Q: The target is a SiaC family regulatory phosphoprotein domain-containing protein from Cytophagales.

Target sequence: MNNFKYNNESNEASPQIYLDVLSGKCSITGNSYIENARQFYKPVLSWINDYAQIGSTHQQTLKWDIKLYYINSTSKKTLVVILKKLSSYQNKGGKVSINWHCSPQDNDLLEEITLMAEASNMTINILDI

Starting minibinder sequence: SSEEEEIEIAAKSGGLNEDNLYRIIDLFDAGKYDELERILNKAKFVSDETKAFIKFLLSIDRR

A model of the two together, with the target as the first chain:
């Protein structure tokens, strides 16, 4: 299986995404104000599915770093689908850590991250930016 | 409805796959909030994870 990379040059509505097989480092950075988030994030879900088939007994930790400033409604729904897939991987013996970089003064985003963690049954570490 | 039956079948199998999560999202996007609430209320055979996801969807409608 291959790494997944999406470069958001010129498109401020889309995040940059990097999913690395060898290191297990995964990042989603920027904004997610996307009209068709389901279609946009489909390769991310496929990558997790493919990784889970190889890494189900793997000792490597998938380390997700998320830094998103604006997230529209359709992106929020799809991000929870991604988080639930990672929760399923964990329940089957996989190792995942989720670090969400957020200003401690952004109370609206902090509340949304908390709701997403509850909806997905994932532990999300909130880190100061 | 057949959509409710599909969600029930998936919930009995111990969790929802990606396709069934999107079927729940499709009910929400179509404004079928009563169907979602019926799933929550009749949910002795629907998993806690599925209930939490439906509750999340209903919460974002309240902006």
């Amino acid at each position: 299986m291959n790494n997944f990379k999406y470069n958001n040059e010129s498109n401020e509505a889309s995040p940059q995404i990097y999913l690395d097989v060898l290191s297990g480092k995964c990042s989603i950075t920027g904004n997610s104000y996307i009209e068709n988030a389901r279609q946009f994030y489909k390769p991310v879900l496929s990558w997790i599915n493919d990784y889970a088939q190889i890494g189900s007994t793997h000792q490597q930790t998938l380390k997700w770093d998320i830094k998103l400033y604006y997230i529209n409604s359709t992106s929020k729904k799809t991000l929870v689908v991604i988080l639930k897939k990672l929760s399923s991987y964990q329940n089957k013996g996989g190792k995942v850590s989720i670090n969400w970089h957020c200003s401690p003064q952004d109370n609206d985003l902090l509340e949304e991250i908390t709701l997403m963690a509850e909806a997905s049954n994932m532990t999300i570490n909130i880190l100061d930016i | 409805s057949s959509e409710e039956e599909e969600i029930e079948i998936a919930a009995k199998s111990g969790g929802l796959n990606e396709d069934n999560l999107y079927r729940i999202i499709d009910l929400f996007d179509a404004g079928k909030y009563d169907e979602l609430e019926r799933i929550l209320n009749k949910a002795k055979f629907v998993s806690d994870e599925t209930k939490a996801f439906i509750k999340f969807l209903l919460s974002i409608d309240r902006r």

A: All structures and outcomes here are computed predictions, not measurements.

Q: The first candidate makes Glu18→Ile, Tyr22→Ile and Phe28→Tyr in the binder. Glu18 touches target Leu45 and pairs with Lys85, Tyr22 lies against target Arg38, Leu45 and Val81, and Phe28 meets target Lys77. What happens?

A: It is far less likely to bind, by the model, and has no reliable pose. Losing a salt bridge and an aromatic ring together may be too costly.

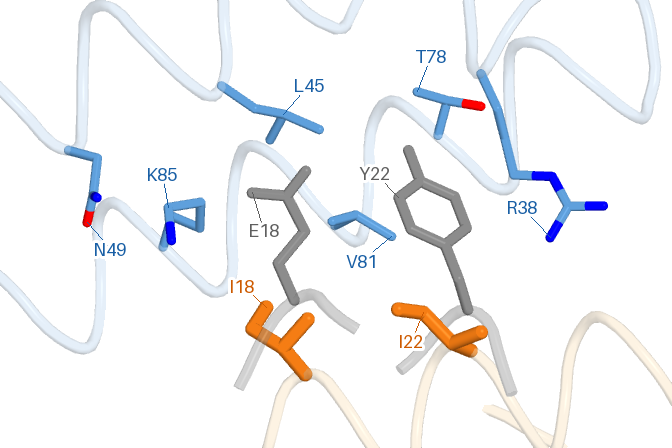
Glu18→Ile and Tyr22→Ile near target Arg38, Leu45, Val81 and Lys85, with old side chains gray, new ones orange and target residues blue. Dashes in these pictures mark polar contacts in a single prediction; the description keeps to bonds found in a majority of the models.

Q: What about Tyr22→Phe alone, against target Arg38, Leu45 and Val81?

A: It outperforms in silico and becomes the parent sequence. Phenylalanine keeps those contacts, so this largely greasy patch probably suits a ring without the hydroxyl.

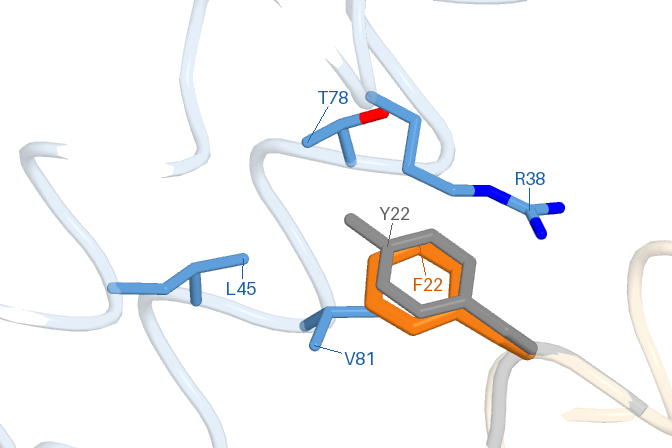
Tyr22→Phe beside target Arg38, Leu45, Thr78 and Val81.

Q: Next come Ala52→Leu, Leu57→Gln and Ile60→Lys. Ala52 grazes target Glu118 and Ala119, while the other two rest on target Lys77.

A: The predicted effect is strongly negative, and docking becomes uncertain. Polar replacements may cover the carbon stem of target Lys77 poorly, and Lys60 could repel its charge.

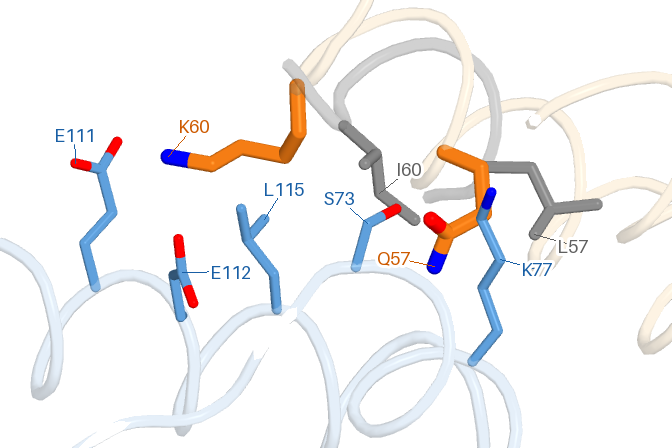
Ile60→Lys and Leu57→Gln near target Ser73, Lys77 and Glu112.

Q: And Ile60→Lys with Phe53→Tyr? Ile60 contacts target Lys77, and Phe53 contacts target Val80 and Lys84.

A: This pair badly underperforms in silico. Tyr53 keeps the ring's partners, while Lys60 finds no lasting contact. That makes the lysine the likelier cause, though it is not tested alone.

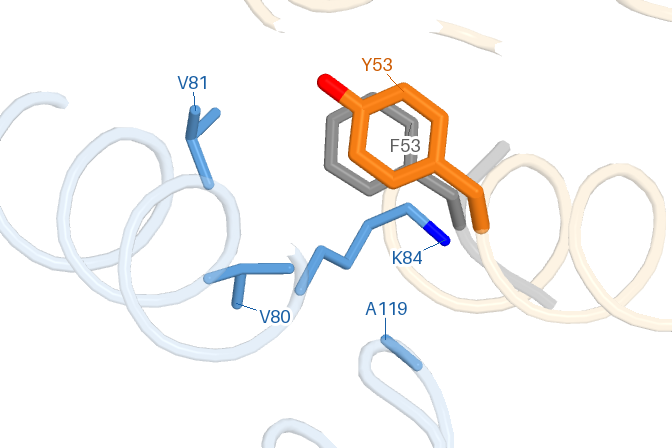
Phe53→Tyr beside target Val80, Val81 and Lys84.

Q: How do Glu18→Arg, Ser59→Asp and Ile60→Val fare? Glu18 meets target Leu45 and Lys85, Ser59 brushes target Leu115, and Ile60 leans on target Lys77.

A: They are predicted to destabilize the complex greatly, leaving no dependable pose. Reversing the charge opposite target Lys85 plausibly turns attraction into repulsion.

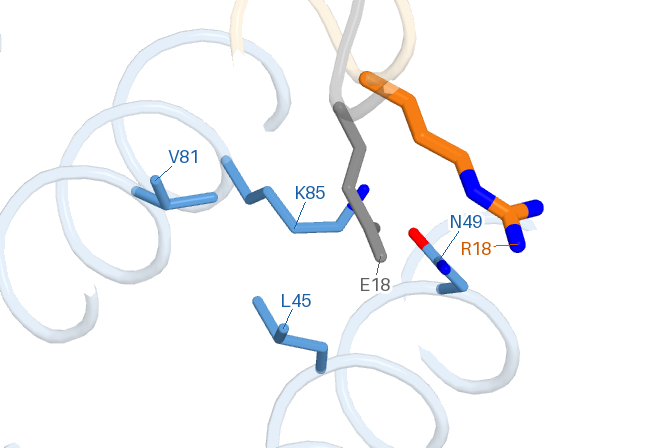
Glu18→Arg, overlaid on the parent's pose, near target Leu45 and Lys85.

Q: Consider Phe28→His, Asp29→Trp and Ala52→His. Phe28 touches target Lys77, Asp29 forms a salt bridge with it, and Ala52 skims target Glu118 and Ala119.

A: Binding is much less likely, by the model. His28 hydrogen-bonds to target Lys77, but Trp29 hardly reaches it, His52 has no stable partner, and binder Glu18 leaves target Leu45. The hydrogen bond may be a poor substitute for the salt bridge.

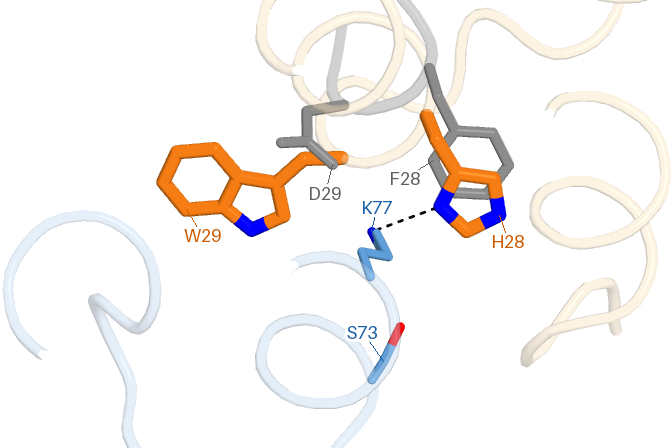
Asp29→Trp and Phe28→His near target Ser73 and Lys77.

Q: What does Phe22→Asn do, where the ring covers target Arg38, Leu45 and Val81?

A: It sharply underperforms in silico, with no trustworthy placement. A small polar amide presumably cannot replace the ring's broad nonpolar surface.

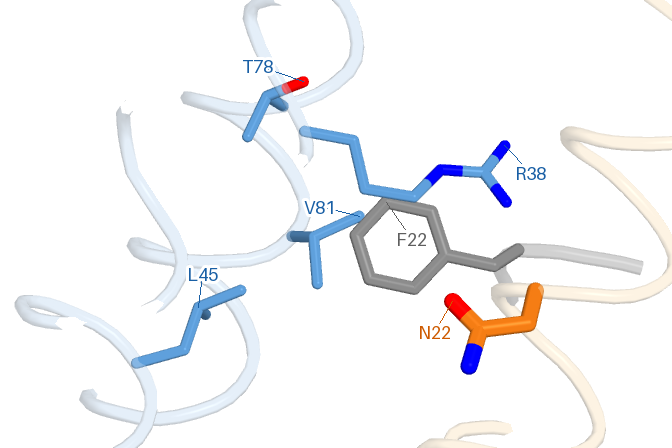
Phe22→Asn, overlaid on the parent's pose, near target Arg38, Leu45 and Val81.

Q: Now take Leu21→Gln, Ser59→Glu and Arg62→Ala. Leu21 sits on target Val81 and Lys84, Ser59 just reaches target Leu115, and Arg62 has no regular partner.

A: The predicted effect is strongly positive, and this becomes the parent sequence. Gln21 retains target Lys84, and Glu59 settles against target Leu115. Binder Asp19 gains a salt bridge to target Arg38, while binder Phe56 and Ile60 add target Lys77 and Lys76, respectively. A more negative binder may suit this lysine-rich face, but no single mutation can take the credit.

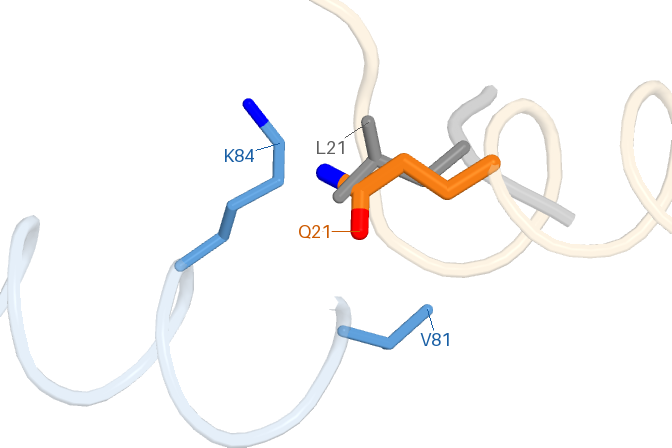
Leu21→Gln beside target Val81 and Lys84.

Q: What of Glu18→Phe, Ala52→Val and Arg63→Asn? Glu18 engages target Leu45 and Lys85, Ala52 borders target Glu118 and Ala119, and Arg63 now pairs with target Glu111 and Glu112.

A: The complex is predicted to be greatly destabilized, and the pose is unresolved. Removing salt bridges at both ends of the interface is a plausible cause.

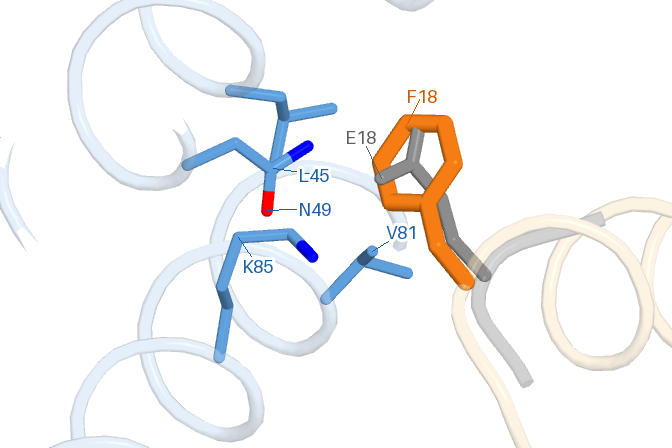
Glu18→Phe near target Leu45, Val81 and Lys85.

Q: And Phe22→His? The phenylalanine now contacts target Thr78 as well as Arg38, Leu45 and Val81.

A: This candidate is far less likely to bind, by the model, and no convincing pose emerges. Aromaticity alone seems insufficient, since histidine's ring is smaller and more polar.

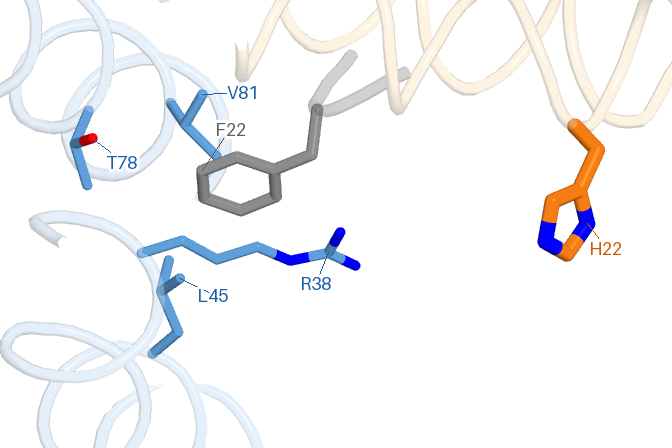
Phe22→His, overlaid on the parent's pose, near target Arg38, Leu45, Thr78 and Val81.

Q: Another candidate has Phe53→Leu and Lys55→Glu. Phe53 rests on target Val80 and Lys84, while Lys55 makes no consistent contact.

A: It underperforms in silico. Leu53 only grazes target Val80, and Glu55 stays unengaged. Salt bridges from binder Asp19 to target Arg38 and binder Asp61 to target Lys77 disappear. Leucine may lack the ring's reach.

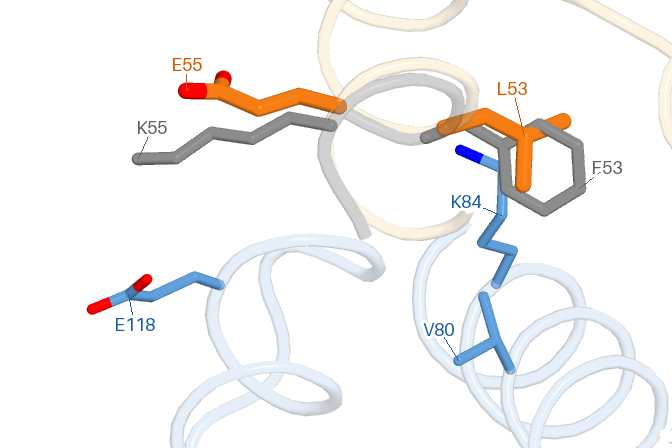
Phe53→Leu and Lys55→Glu with target Val80, Lys84 and Glu118.

Q: How about Glu4→Val and Phe28→Ser? Glu4 lies outside the interface, and Phe28 by now only brushes target Lys77.

A: They are predicted to stabilize the complex, and both enter the parent sequence. Ser28 hydrogen-bonds to target Lys77, which may be worth more than a loosely placed ring. Val4 makes no lasting contact, though it could contribute indirectly.

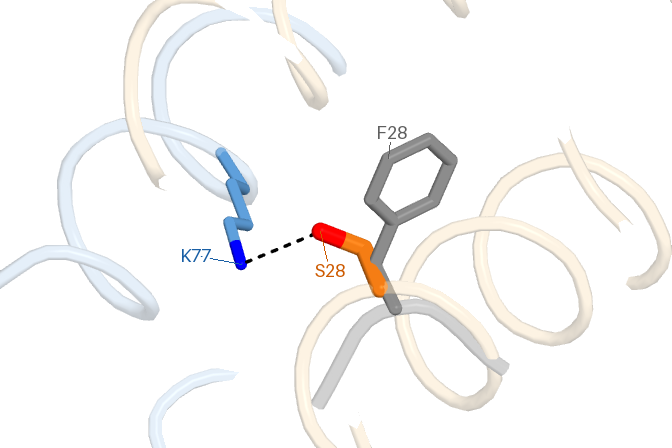
Phe28→Ser beside target Lys77.

Q: Next are Phe53→Ser, Phe56→Tyr and Glu59→Arg. Phe53 covers target Val80, Val81 and Lys84. Phe56 spans target Lys76, Lys77, Val80, Leu115, Met116 and Ala119, and Glu59 lightly touches target Leu115.

A: The predicted effect is heavily negative. Ser53 hydrogen-bonds to target Lys84 but abandons the valines. Tyr56 hydrogen-bonds to target Glu112 but loses Lys76 and Lys77, and Arg59 lies against target Leu115. The new polar bonds apparently fail to repay the lost packing.

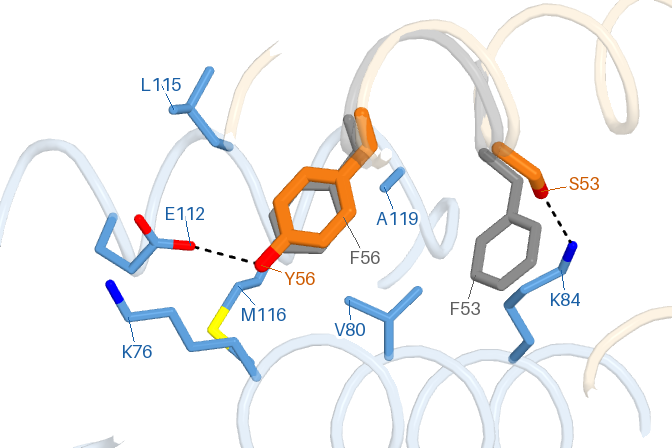
Phe56→Tyr and Phe53→Ser among target Val80, Lys84, Glu112, Leu115 and Met116.

Q: What happens with Lys12→Glu, Phe45→Gly and Lys51→Ala? None of these residues touches the target consistently.

A: This candidate is more likely to bind, by the model, and becomes the parent sequence. The replacements also stay clear of the target, while binder Gln21 loses its packing on target Lys84 and binder Ile60 leaves target Ser73 and Lys76. The contacts do not explain the gain, though reduced positive charge might help.

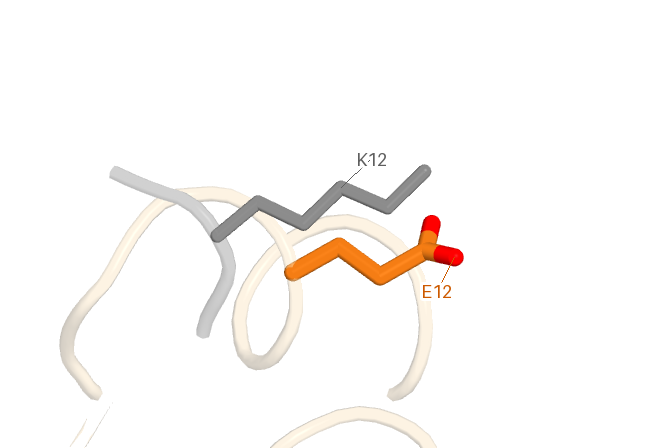
Lys12→Glu, with no target residue close enough to draw.

Q: Then come Gln21→Glu, Phe53→Tyr and Asp61→Gln. Gln21 skims target Val81 and Lys84, Phe53 covers those and Val80, and Asp61 pairs with target Lys77.

A: The prediction is essentially unchanged, so the parent sequence stays. Glu21 forms a salt bridge with target Lys84, Tyr53 preserves the ring's contacts, and Gln61 holds target Lys77 by a hydrogen bond instead. Binder Arg63 loses target Asp108. Gains and losses may cancel.

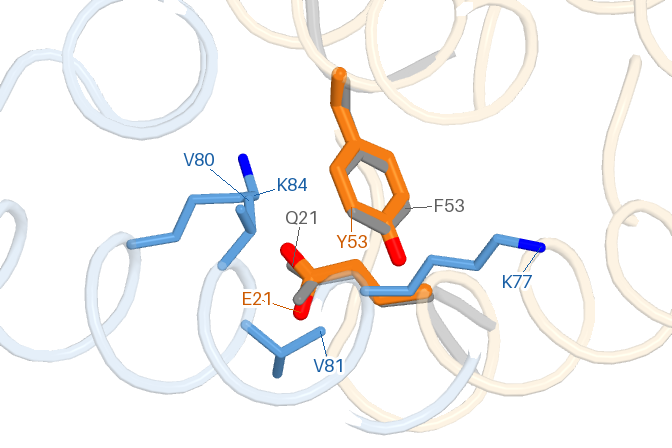
Phe53→Tyr and Gln21→Glu near target Val80, Val81 and Lys84.

Q: And Glu8→Lys with Ala52→Lys? Glu8 has no steady partner, and Ala52 just reaches target Ala119.

A: The pair underperforms in silico. Lys8 remains unengaged, Lys52 only skirts target Glu118, Ala119 and Asn121, and binder Glu59 leaves target Leu115. Extra positive charge without a new salt bridge may be the cost.

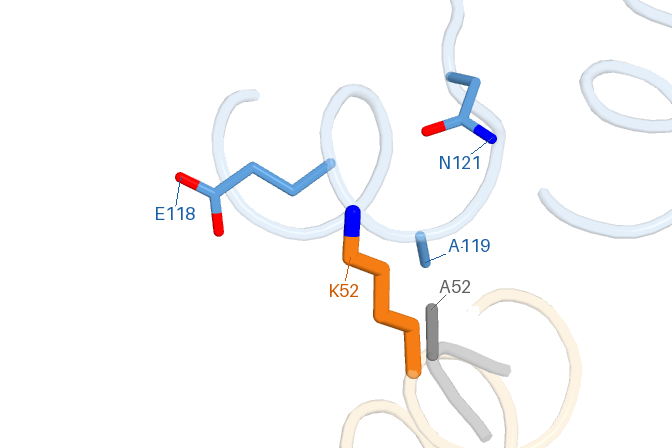
Ala52→Lys near target Glu118, Ala119 and Asn121.

Q: What about Glu18→Val, Ala52→Met and Phe53→Glu? Glu18 meets target Leu45 and Lys85, Ala52 grazes target Ala119, and Phe53 lies over target Val80, Val81 and Lys84.

A: These are predicted to destabilize the complex. Val18 touches target Val81, Met52 rests on target Glu118, and Glu53 pairs with target Lys84. That probably falls short of replacing the salt bridge to target Lys85 and the ring's cover over the valines.

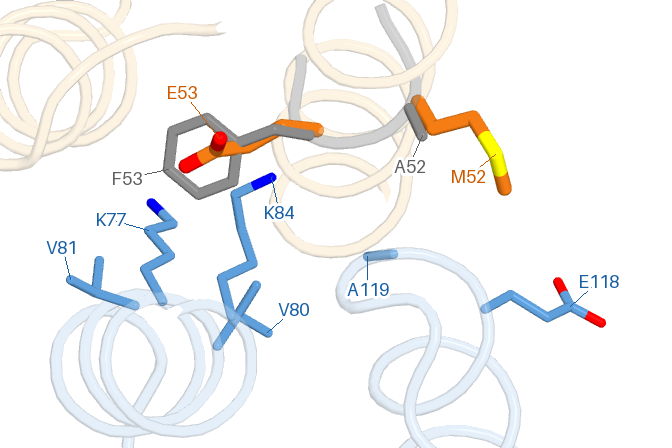
Phe53→Glu and Ala52→Met near target Val80, Val81, Lys84 and Glu118.

Q: How do Asp19→Glu and Phe22→Glu fare? Asp19 pairs with target Arg38, and Phe22 lies against target Arg38, Leu45, Thr78 and Val81.

A: Binding becomes much less likely, by the model. Glu19 has no lasting partner, and Glu22 keeps only a backbone hydrogen bond with target Arg38. Although binder Asp26 picks up that arginine, binder Glu18 and Phe53 lose target Leu45 and Val81, respectively. A charge on this nonpolar patch probably loosens the neighboring packing too.

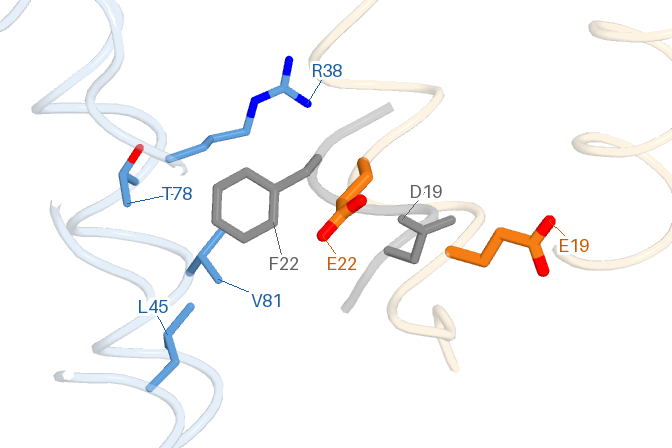
Phe22→Glu and Asp19→Glu near target Arg38, Leu45, Thr78 and Val81.

Q: Which design is best overall?

A: The parent sequence carrying Glu4→Val, Lys12→Glu, Leu21→Gln, Tyr22→Phe, Phe28→Ser, Phe45→Gly, Lys51→Ala, Ser59→Glu and Arg62→Ala. It far outperforms the start in silico, with a confidently predicted interface.

Final sequence: SSEVEEIEIAAESGGLNEDNQFRIIDLSDAGKYDELERILNKAKGVSDETAAFIKFLLEIDAR

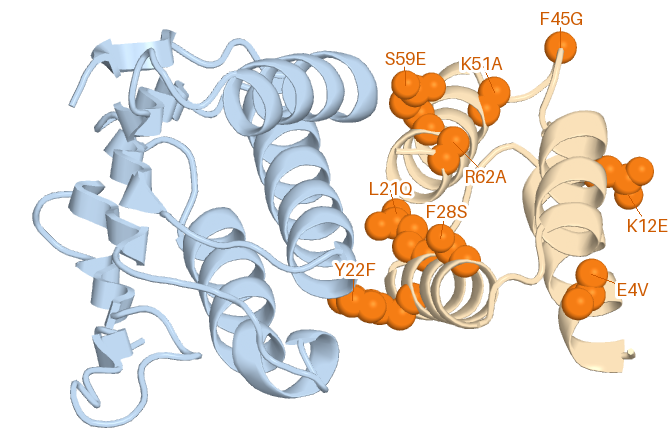
The final complex, with the target pale blue, the binder pale orange and side chains that differ from the start as orange spheres.

Q: What does this target want from a binder?

A: The predictions favor an aromatic core on the binder's second and fourth helices. Phe22, the best-supported choice, covers target Leu45, Thr78 and Val81. Phe53 covers target Val80, Val81 and Lys84, where tyrosine also appears tolerable, and Phe56 reaches from target Val80 to Leu115, Met116 and Ala119.

Around that core, they favor complementary charges: binder Glu18 for target Lys85, binder Asp19 for target Arg38, and binder Arg63 for target Asp108, Glu111 and Glu112. Target Lys77 takes nonpolar packing from binder Ile25 and Leu57, salt bridges from binder Asp29 and Asp61, and a hydrogen bond from binder Ser28.

The predictions argue against smaller or polar residues at binder position 22. Less certainly, because these mutations come in groups, they disfavor losing the ring at 53, replacing Glu18 or Ile60, enlarging Ala52 and adding positive charge.